The target was a bacterial peptidase A2 domain-containing protein.

Target sequence: MGTFRYPIVLYSPDRSRSVAIEALVDTGATYTWVPAPVLQGLGHQPSFRQRLRLADGTVIERDGTEVVVEIDGARRTTIIIFGDPGSEALLGAVTLEQFSLAPDPIARRLVPVVALMAGNKAVESFGIRQKRRGESCGSSTCGAIRSPSRRPRCDGR

Starting binder: SRLRQIAVERDEDRGTVSYYFQNADGDALAITAELTPDGYAYPSEDEVEVRDLTPEEVEAILQ

Predicted structure:
């Protein structure tokens, strides 16, 4: 069961068209669901099968795809599961996390949150430098913590 | 302007569901598909109808 509805924008695969729908905010749903006719009407096709565990423990499979979604002006690509015709659209936990949003059911809106990091060890590990067999690393360990990871054209643009 | 969902209509007699959208300029469309009897079959792409709506049709939907 969701708590409130919220507008989300779905883009066509080539992003030439979009529609805004009301999705029920439901953090109990891992993935976002959209009725198949809406996705198909925008031109989306199934891309993969996703295994899903229902509340009663049953495991089912549904078709899924990746869709550019816009919420409050921000755009992200997210997994959307093809839902039954006539079903509710659901805004799920994975999508909310990708947008760094949490529900405020009293105000009936989504609010920004800071994403929880896995601790500072990941950053310190880059600064400390992993030991390798053979030793004698060059001086590349100093100062260059994240330089090789930044490539704008490598991202899923 | 962006098309926004203005209504969803189930027609049990015809066994269909329709999703209606309109933008600020008044342009509107409908996406219509069959409801499946068992609830988990998808319509084929040829069975999803997309059509533009007239202003009269929009008025009827919004009342």
């Amino acid at each position: 069961m969701g708590t409130f509805r919220y507008p989300i924008v779905l883009y066509s695969p080539d992003r030439s068209r979009s529609v805004a729908i009301e999705a029920l905010v439901d953090t109990g749903a891992t993935y976002t669901w959209v009725p198949a006719p809406v996705l198909q009407g925008l031109g989306h096709q199934p891309s993969f099968r996703q295994r899903l565990r229902l509340a009663d423990g049953t495991v089912i499979e549904r078709d899924g795809t990746e869709v550019v979604v816009e919420i409050d002006g921000a755009r992200r690509t997210t997994i959307i599961i093809f839902g039954d015709p006539g079903s509710e659209a659901l805004l799920g936990a994975v999508t909310l996390e990708q947008f760094s949003l949490a529900p405020d059911p009293i105000a009936r809106r989504l609010v920004p949150v800071v994403a929880l990091m896995a601790g500072n060890k990941a950053v310190e590990s880059f600064g400390i430098r992993q030991k390798r067999r053979g030793e004698s690393c060059g001086s590349s360990t100093c100062g260059a913590i994240r330089s090789p990871s930044r490539r704008p054209r490598c991202d899923g643009r | 302007s962006r098309l926004r969902q203005i209504a969803v209509e189930r027609d049990e007699d015809r066994g269909t569901v329709s999703y209606y959208f309109q933008n600020a300029d008044g342009d509107a469309l409908a996406i219509t598909a069959e409801l499946t009897p068992d609830g988990y079959a998808y319509p084929s792409e040829d069975e999803v109808e997309v059509r533009d709506l007239t202003p009269e049709e929009v008025e009827a939907i919004l009342q």

All structures and binding outcomes here were predicted by computation, not measured.

The first variant combined V17→F and P43→L. Binder V17 lay against target P85 and G86, and the P43 backbone hydrogen-bonded to target Q40. When introduced into this binder, the edits had no appreciable effect on predicted binding and were dropped. Both new residues kept the old contacts, suggesting that extra bulk offered little.

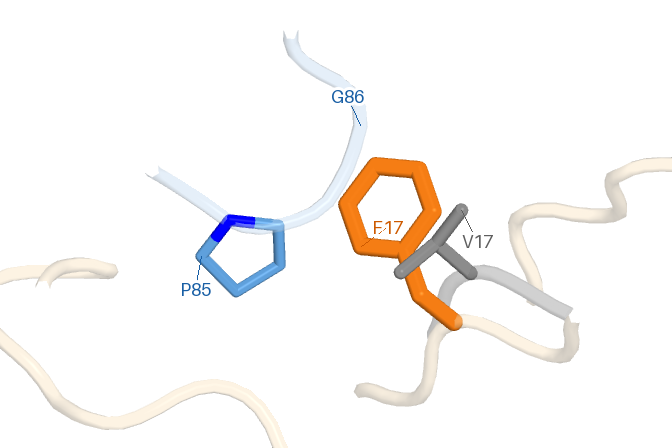
V17→F beside target P85 and G86, with the old side chain gray, the new one orange and target residues blue. The close-ups each come from a single predicted structure, whose polar contacts are dashed; a bond that most other predictions lack is treated as absent in the text.

Next came R2→H and A41→D. Binder R2 touched target V9, hydrogen-bonded to Y11 and S18, and formed a salt bridge with E70; binder A41 grazed target P85. With these edits in place, the binder was predicted to outbind the starting design and became the incumbent. H2 kept only the V9 and S18 contacts, but new hydrogen bonds joined the D41 backbone to target D84 and the binder's L3 backbone to that of target S18. These may have outweighed the lost salt bridge.

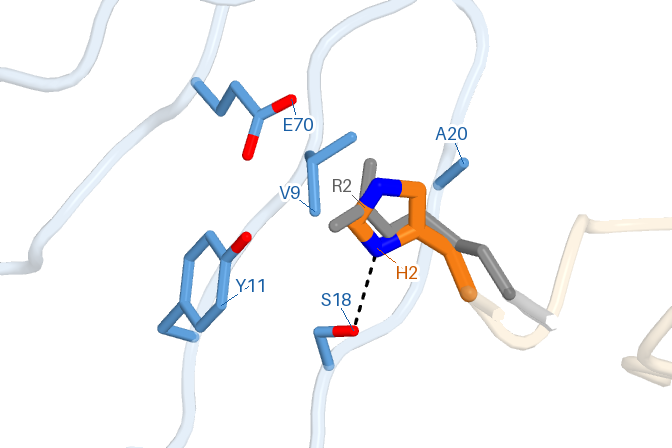
R2→H with target V9, Y11, S18 and E70.

Y19→L was paired with D41→T. Binder Y19 rested on target P35, P37 and V38 and hydrogen-bonded to the G86 backbone, while D41 bonded to target D84. With these edits, predicted binding weakened sharply, and the incumbent stayed. The variant could not be placed reliably on the target, so the lost ring and hydroxyl are only a plausible cause.

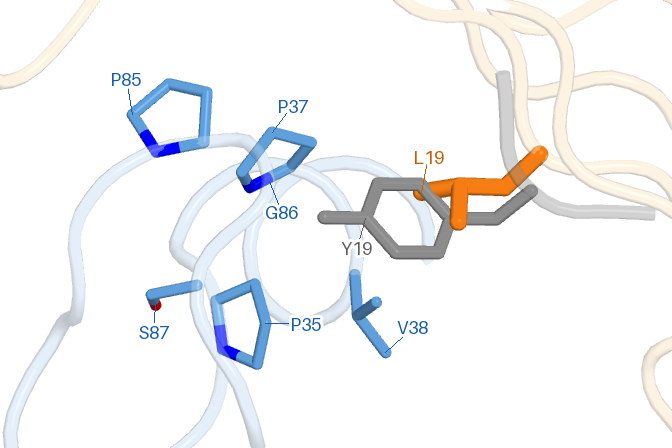
Y19→L with target P35, P37, V38 and G86.

Another variant carried I31→V and Y42→M. Binder I31 touched target P37 and G41; Y42 lay among target A36, Q40, D63, F82 and P85, hydrogen-bonding to D63. Introduced together, the edits impaired predicted binding and were discarded. V31 kept its partners, whereas M42 reached target P46 but lost A36, P85 and the hydrogen bond. Either smaller side chain may have fitted less snugly.

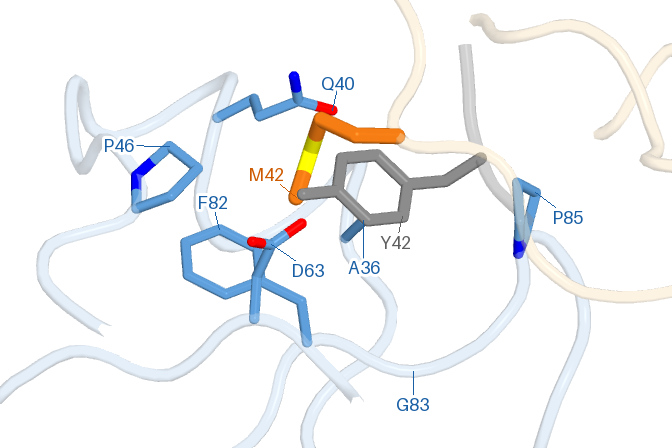
Y42→M with target A36, Q40, P46, D63, F82 and P85.

V17→I and G39→L altered the binder valine beside target P85 and G86 and a loop glycine that skimmed target R62 and D84. With both in place, the modelled binder appeared to match the incumbent, which was retained. I17 touched only P85, and L39 found no steady partner, so the added hydrophobic surface probably went unused.

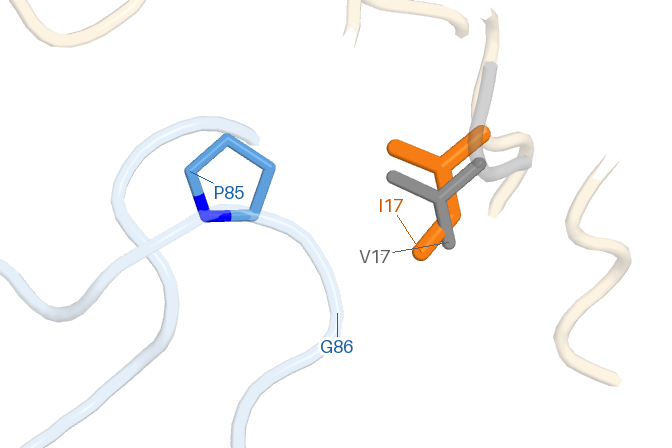
V17→I beside target P85 and G86.

Q5→S came with Y19→D. Binder Q5 paired backbones with target A20 and touched I21, while Y19 covered the patch around target P37. With these edits, computed binding weakened, and neither was kept. S5 preserved its contacts, but D19 touched only target V38. A short, charged side chain probably suited this nonpolar patch poorly, and like leucine it lacked tyrosine's reach.

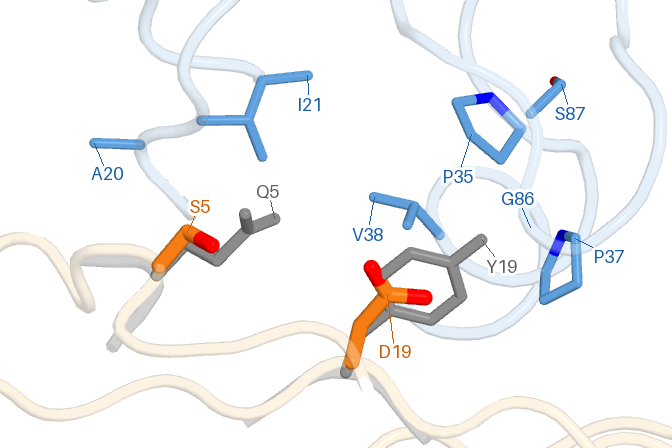
Y19→D and Q5→S with target A20, I21, P35, P37, V38 and G86.

L3→M and E34→P fell in separate binder strands. L3 touched target V19 and paired with the S18 and A20 backbones; E34 brushed target P85. When introduced, the edits improved predicted binding, giving a new incumbent. M3 kept V19 and the A20 bond, and P34 remained marginal. The contacts do not explain the gain.

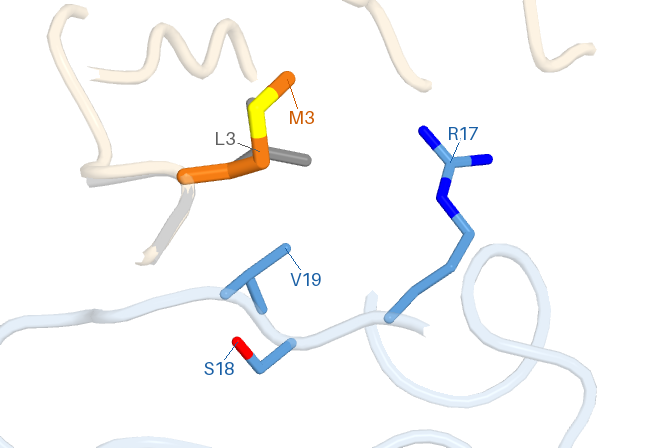
L3→M with target R17, S18 and V19.

R4→N and E45→S replaced charged binder residues in faint contact with the target, R4 at A20 and E45 at Q40 and Q45. So edited, the binder was predicted to outbind the incumbent and replaced it. N4 and S45 still only grazed target A20 and Q40, respectively. Trimming long, flexible side chains may have helped, but no new contact showed why.

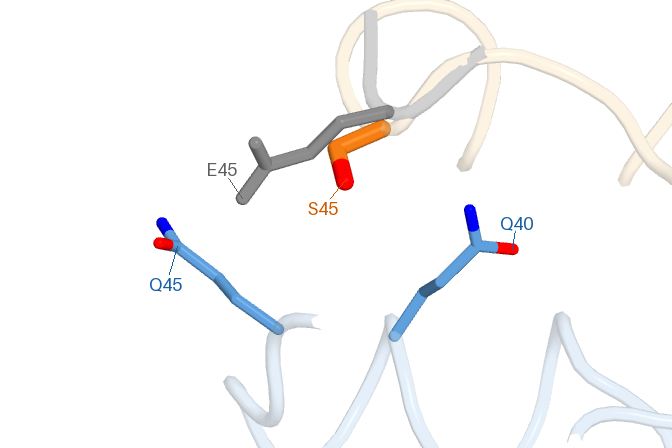
E45→S near target Q40 and Q45.

A33→M and Y42→N changed the binder alanine against target P37 and the tyrosine bonded to target D63. With this pair, predicted binding weakened greatly, and the incumbent stood. The binder shifted: M33 touched target A36 and P37, N42 touched only D63, and binder P43 lost its bond to target Q40. Crowding by methionine, loss of the ring, or both could have been responsible.

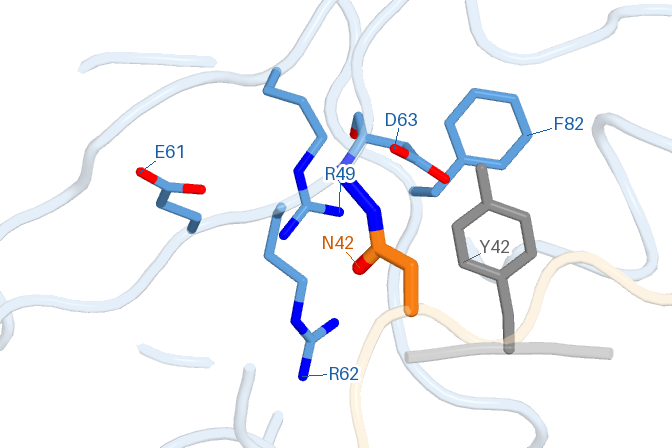
Y42→N with target R49, R62, D63 and F82, the old binder overlaid on the new pose.

H2→N was tried with F21→L. Binder H2 touched target V9 and hydrogen-bonded to S18, while F21 lay across target V19 and I21. Once introduced, the edits severely impaired modelled binding and were rejected. In a shifted pose, N2 kept the S18 bond but lost V9, and L21 lost I21. Reduced nonpolar contact with the target's strands was a likely cause, though neither edit was tested alone.

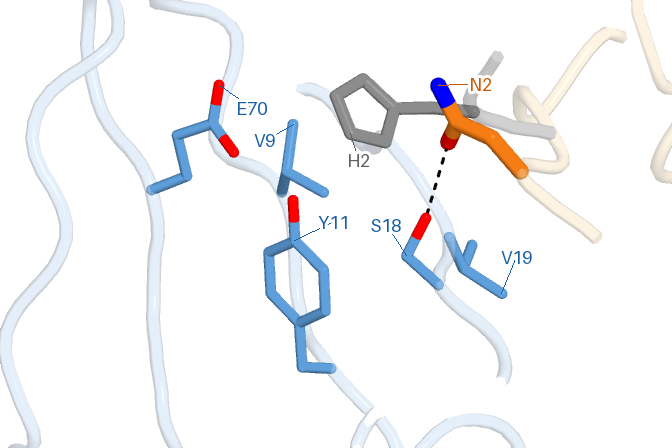
H2→N with target V9, Y11, S18 and V19.

Y42→N returned alongside D41→E. Binder Y42 occupied its site between target A36, D63 and F82, and D41 now only skirted target R62, D84 and P85. With these edits in place, the binder appeared to match the incumbent in prediction and did not replace it. N42 retained A36, F82 and the D63 hydrogen bond, while E41 formed a salt bridge with target R49 but approached the like-charged D63. The ring thus seemed dispensable here, perhaps because the hydrogen bond survived or the salt bridge compensated.

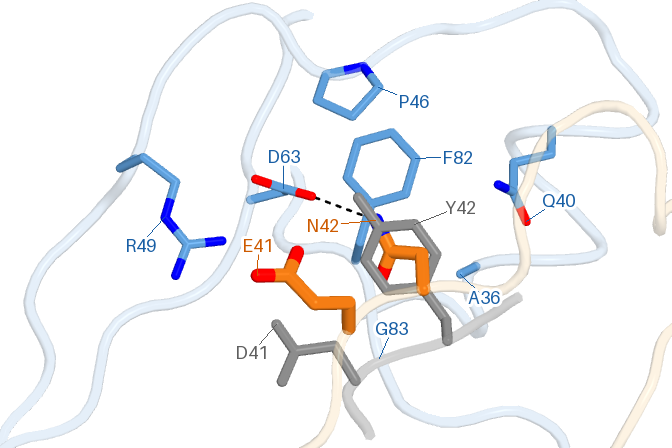
Y42→N and D41→E with target A36, R49, D63 and F82.

N4→H and S45→G revisited the binder residues lightly touching target A20 and Q40. With them, predicted binding weakened, and both were dropped. H4 settled against A20 and G45 stayed peripheral, so the contacts offer no explanation; glycine may have loosened its loop.

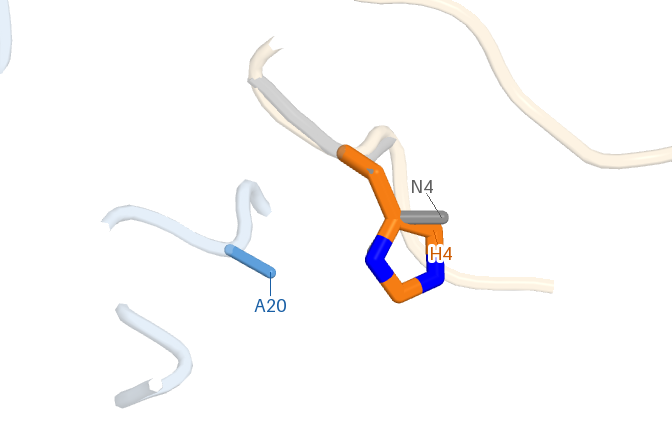
N4→H beside target A20.

Y42→L and V48→A changed the binder tyrosine by target D63 and F82 and a loop valine against target Q40. Introduced into the incumbent, they greatly impaired predicted binding and were set aside. A48 touched target P37 and Q40, but L42 merely grazed R49. Binder L35 and P43 also lost target P85, and P43 its Q40 bond. Leucine, whose side chain cannot hydrogen-bond, may have left this loop unanchored.

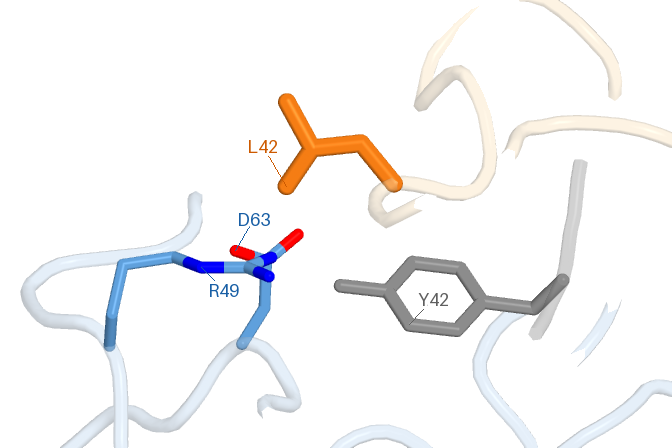
Y42→L with target R49 and D63, the old binder overlaid on the new pose.

N4→V and D41→S involved binder residues at the fringe, N4 near target A20 and D41 near target R62, D84 and P85. With both in place, the binder was predicted to match the incumbent, which remained. The same faint contacts persisted, suggesting that these side chains contributed little directly.

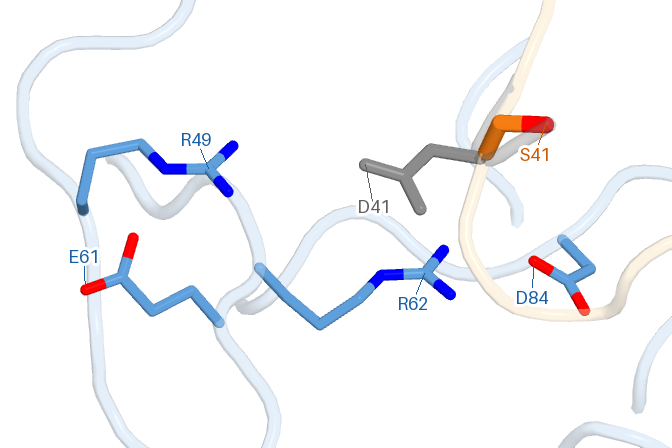
D41→S near target R49, E61, R62 and D84.

D41→S, at that same fringe, was then combined with I31→N, replacing the binder isoleucine on target P37 and G41. With these edits, computed binding weakened, and the incumbent was kept. N31 traded nonpolar contact for a hydrogen bond to the P37 backbone, while binder F21 lost target I21 and binder V50 lost target G41. Since D41→S had been tolerated before, the polar residue at 31 was the likelier cause.

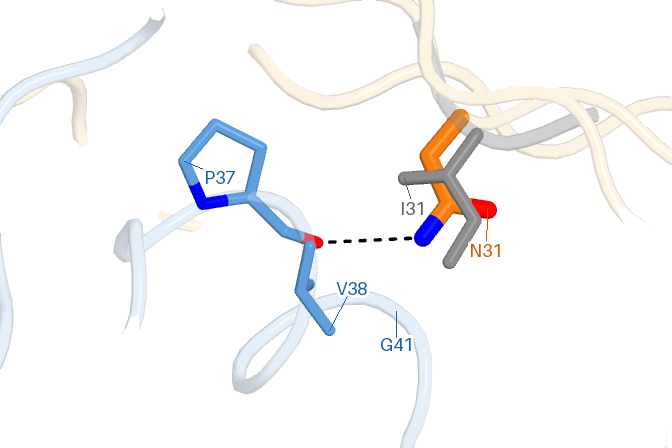
I31→N with target P37, V38 and G41.

L35→Q and P43→F replaced binder loop residues resting on target P85, with the P43 backbone also bonded to target Q40. When introduced, they severely impaired predicted binding and were not kept. The binder moved, Q35 had no stable partner, F43 leaned on Q40 without the hydrogen bond, and binder Y42 lost target D63. Uncovering P85 or adding a bulky ring may have displaced the loop.

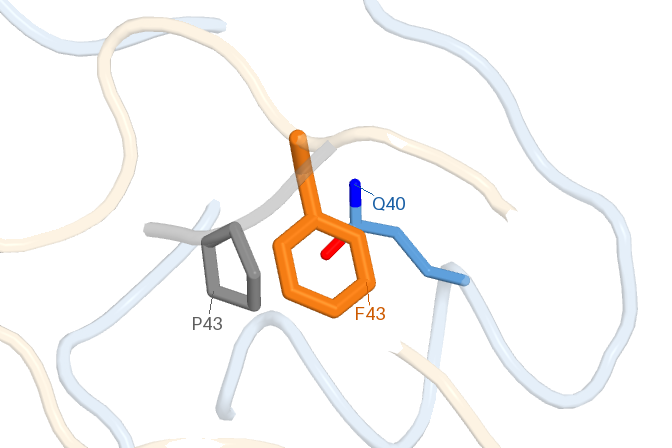
P43→F beside target Q40, the old binder overlaid on the new pose.

The best design carried R2→H, L3→M, R4→N, E34→P, A41→D and E45→S, and was predicted to bind far better than the start, with a confidently modelled interface.

Final binder: SHMNQIAVERDEDRGTVSYYFQNADGDALAITAPLTPDGYDYPSSDEVEVRDLTPEEVEAILQ

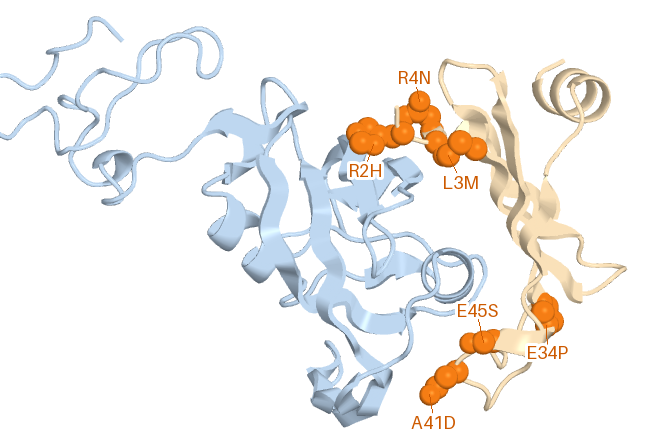
The final complex, with the target pale blue, the binder pale orange and side chains that differ from the start as orange spheres.

The predictions favored a binder that paired its backbone at positions 3 and 5 with target S18 and A20, supported by H2 against target V9, M3 against target V19 and an aromatic F21 across target V19 and I21. Around target P37 they favored tyrosine at binder position 19, a branched hydrophobic residue at 31 and probably a small one at 33. In the binder's loops, they favored nonpolar L35 and P43 on target P85, a backbone bond from 43 to target Q40, and a side chain at 42 able to hydrogen-bond to target D63: tyrosine, or asparagine when accompanied by E41.

The changes to avoid, judging from paired edits, were shrinking binder Y19 or F21, making 31 or 35 polar, and putting a purely nonpolar residue at 42. The predicted gains came from edits around the margins that left these central residues in place.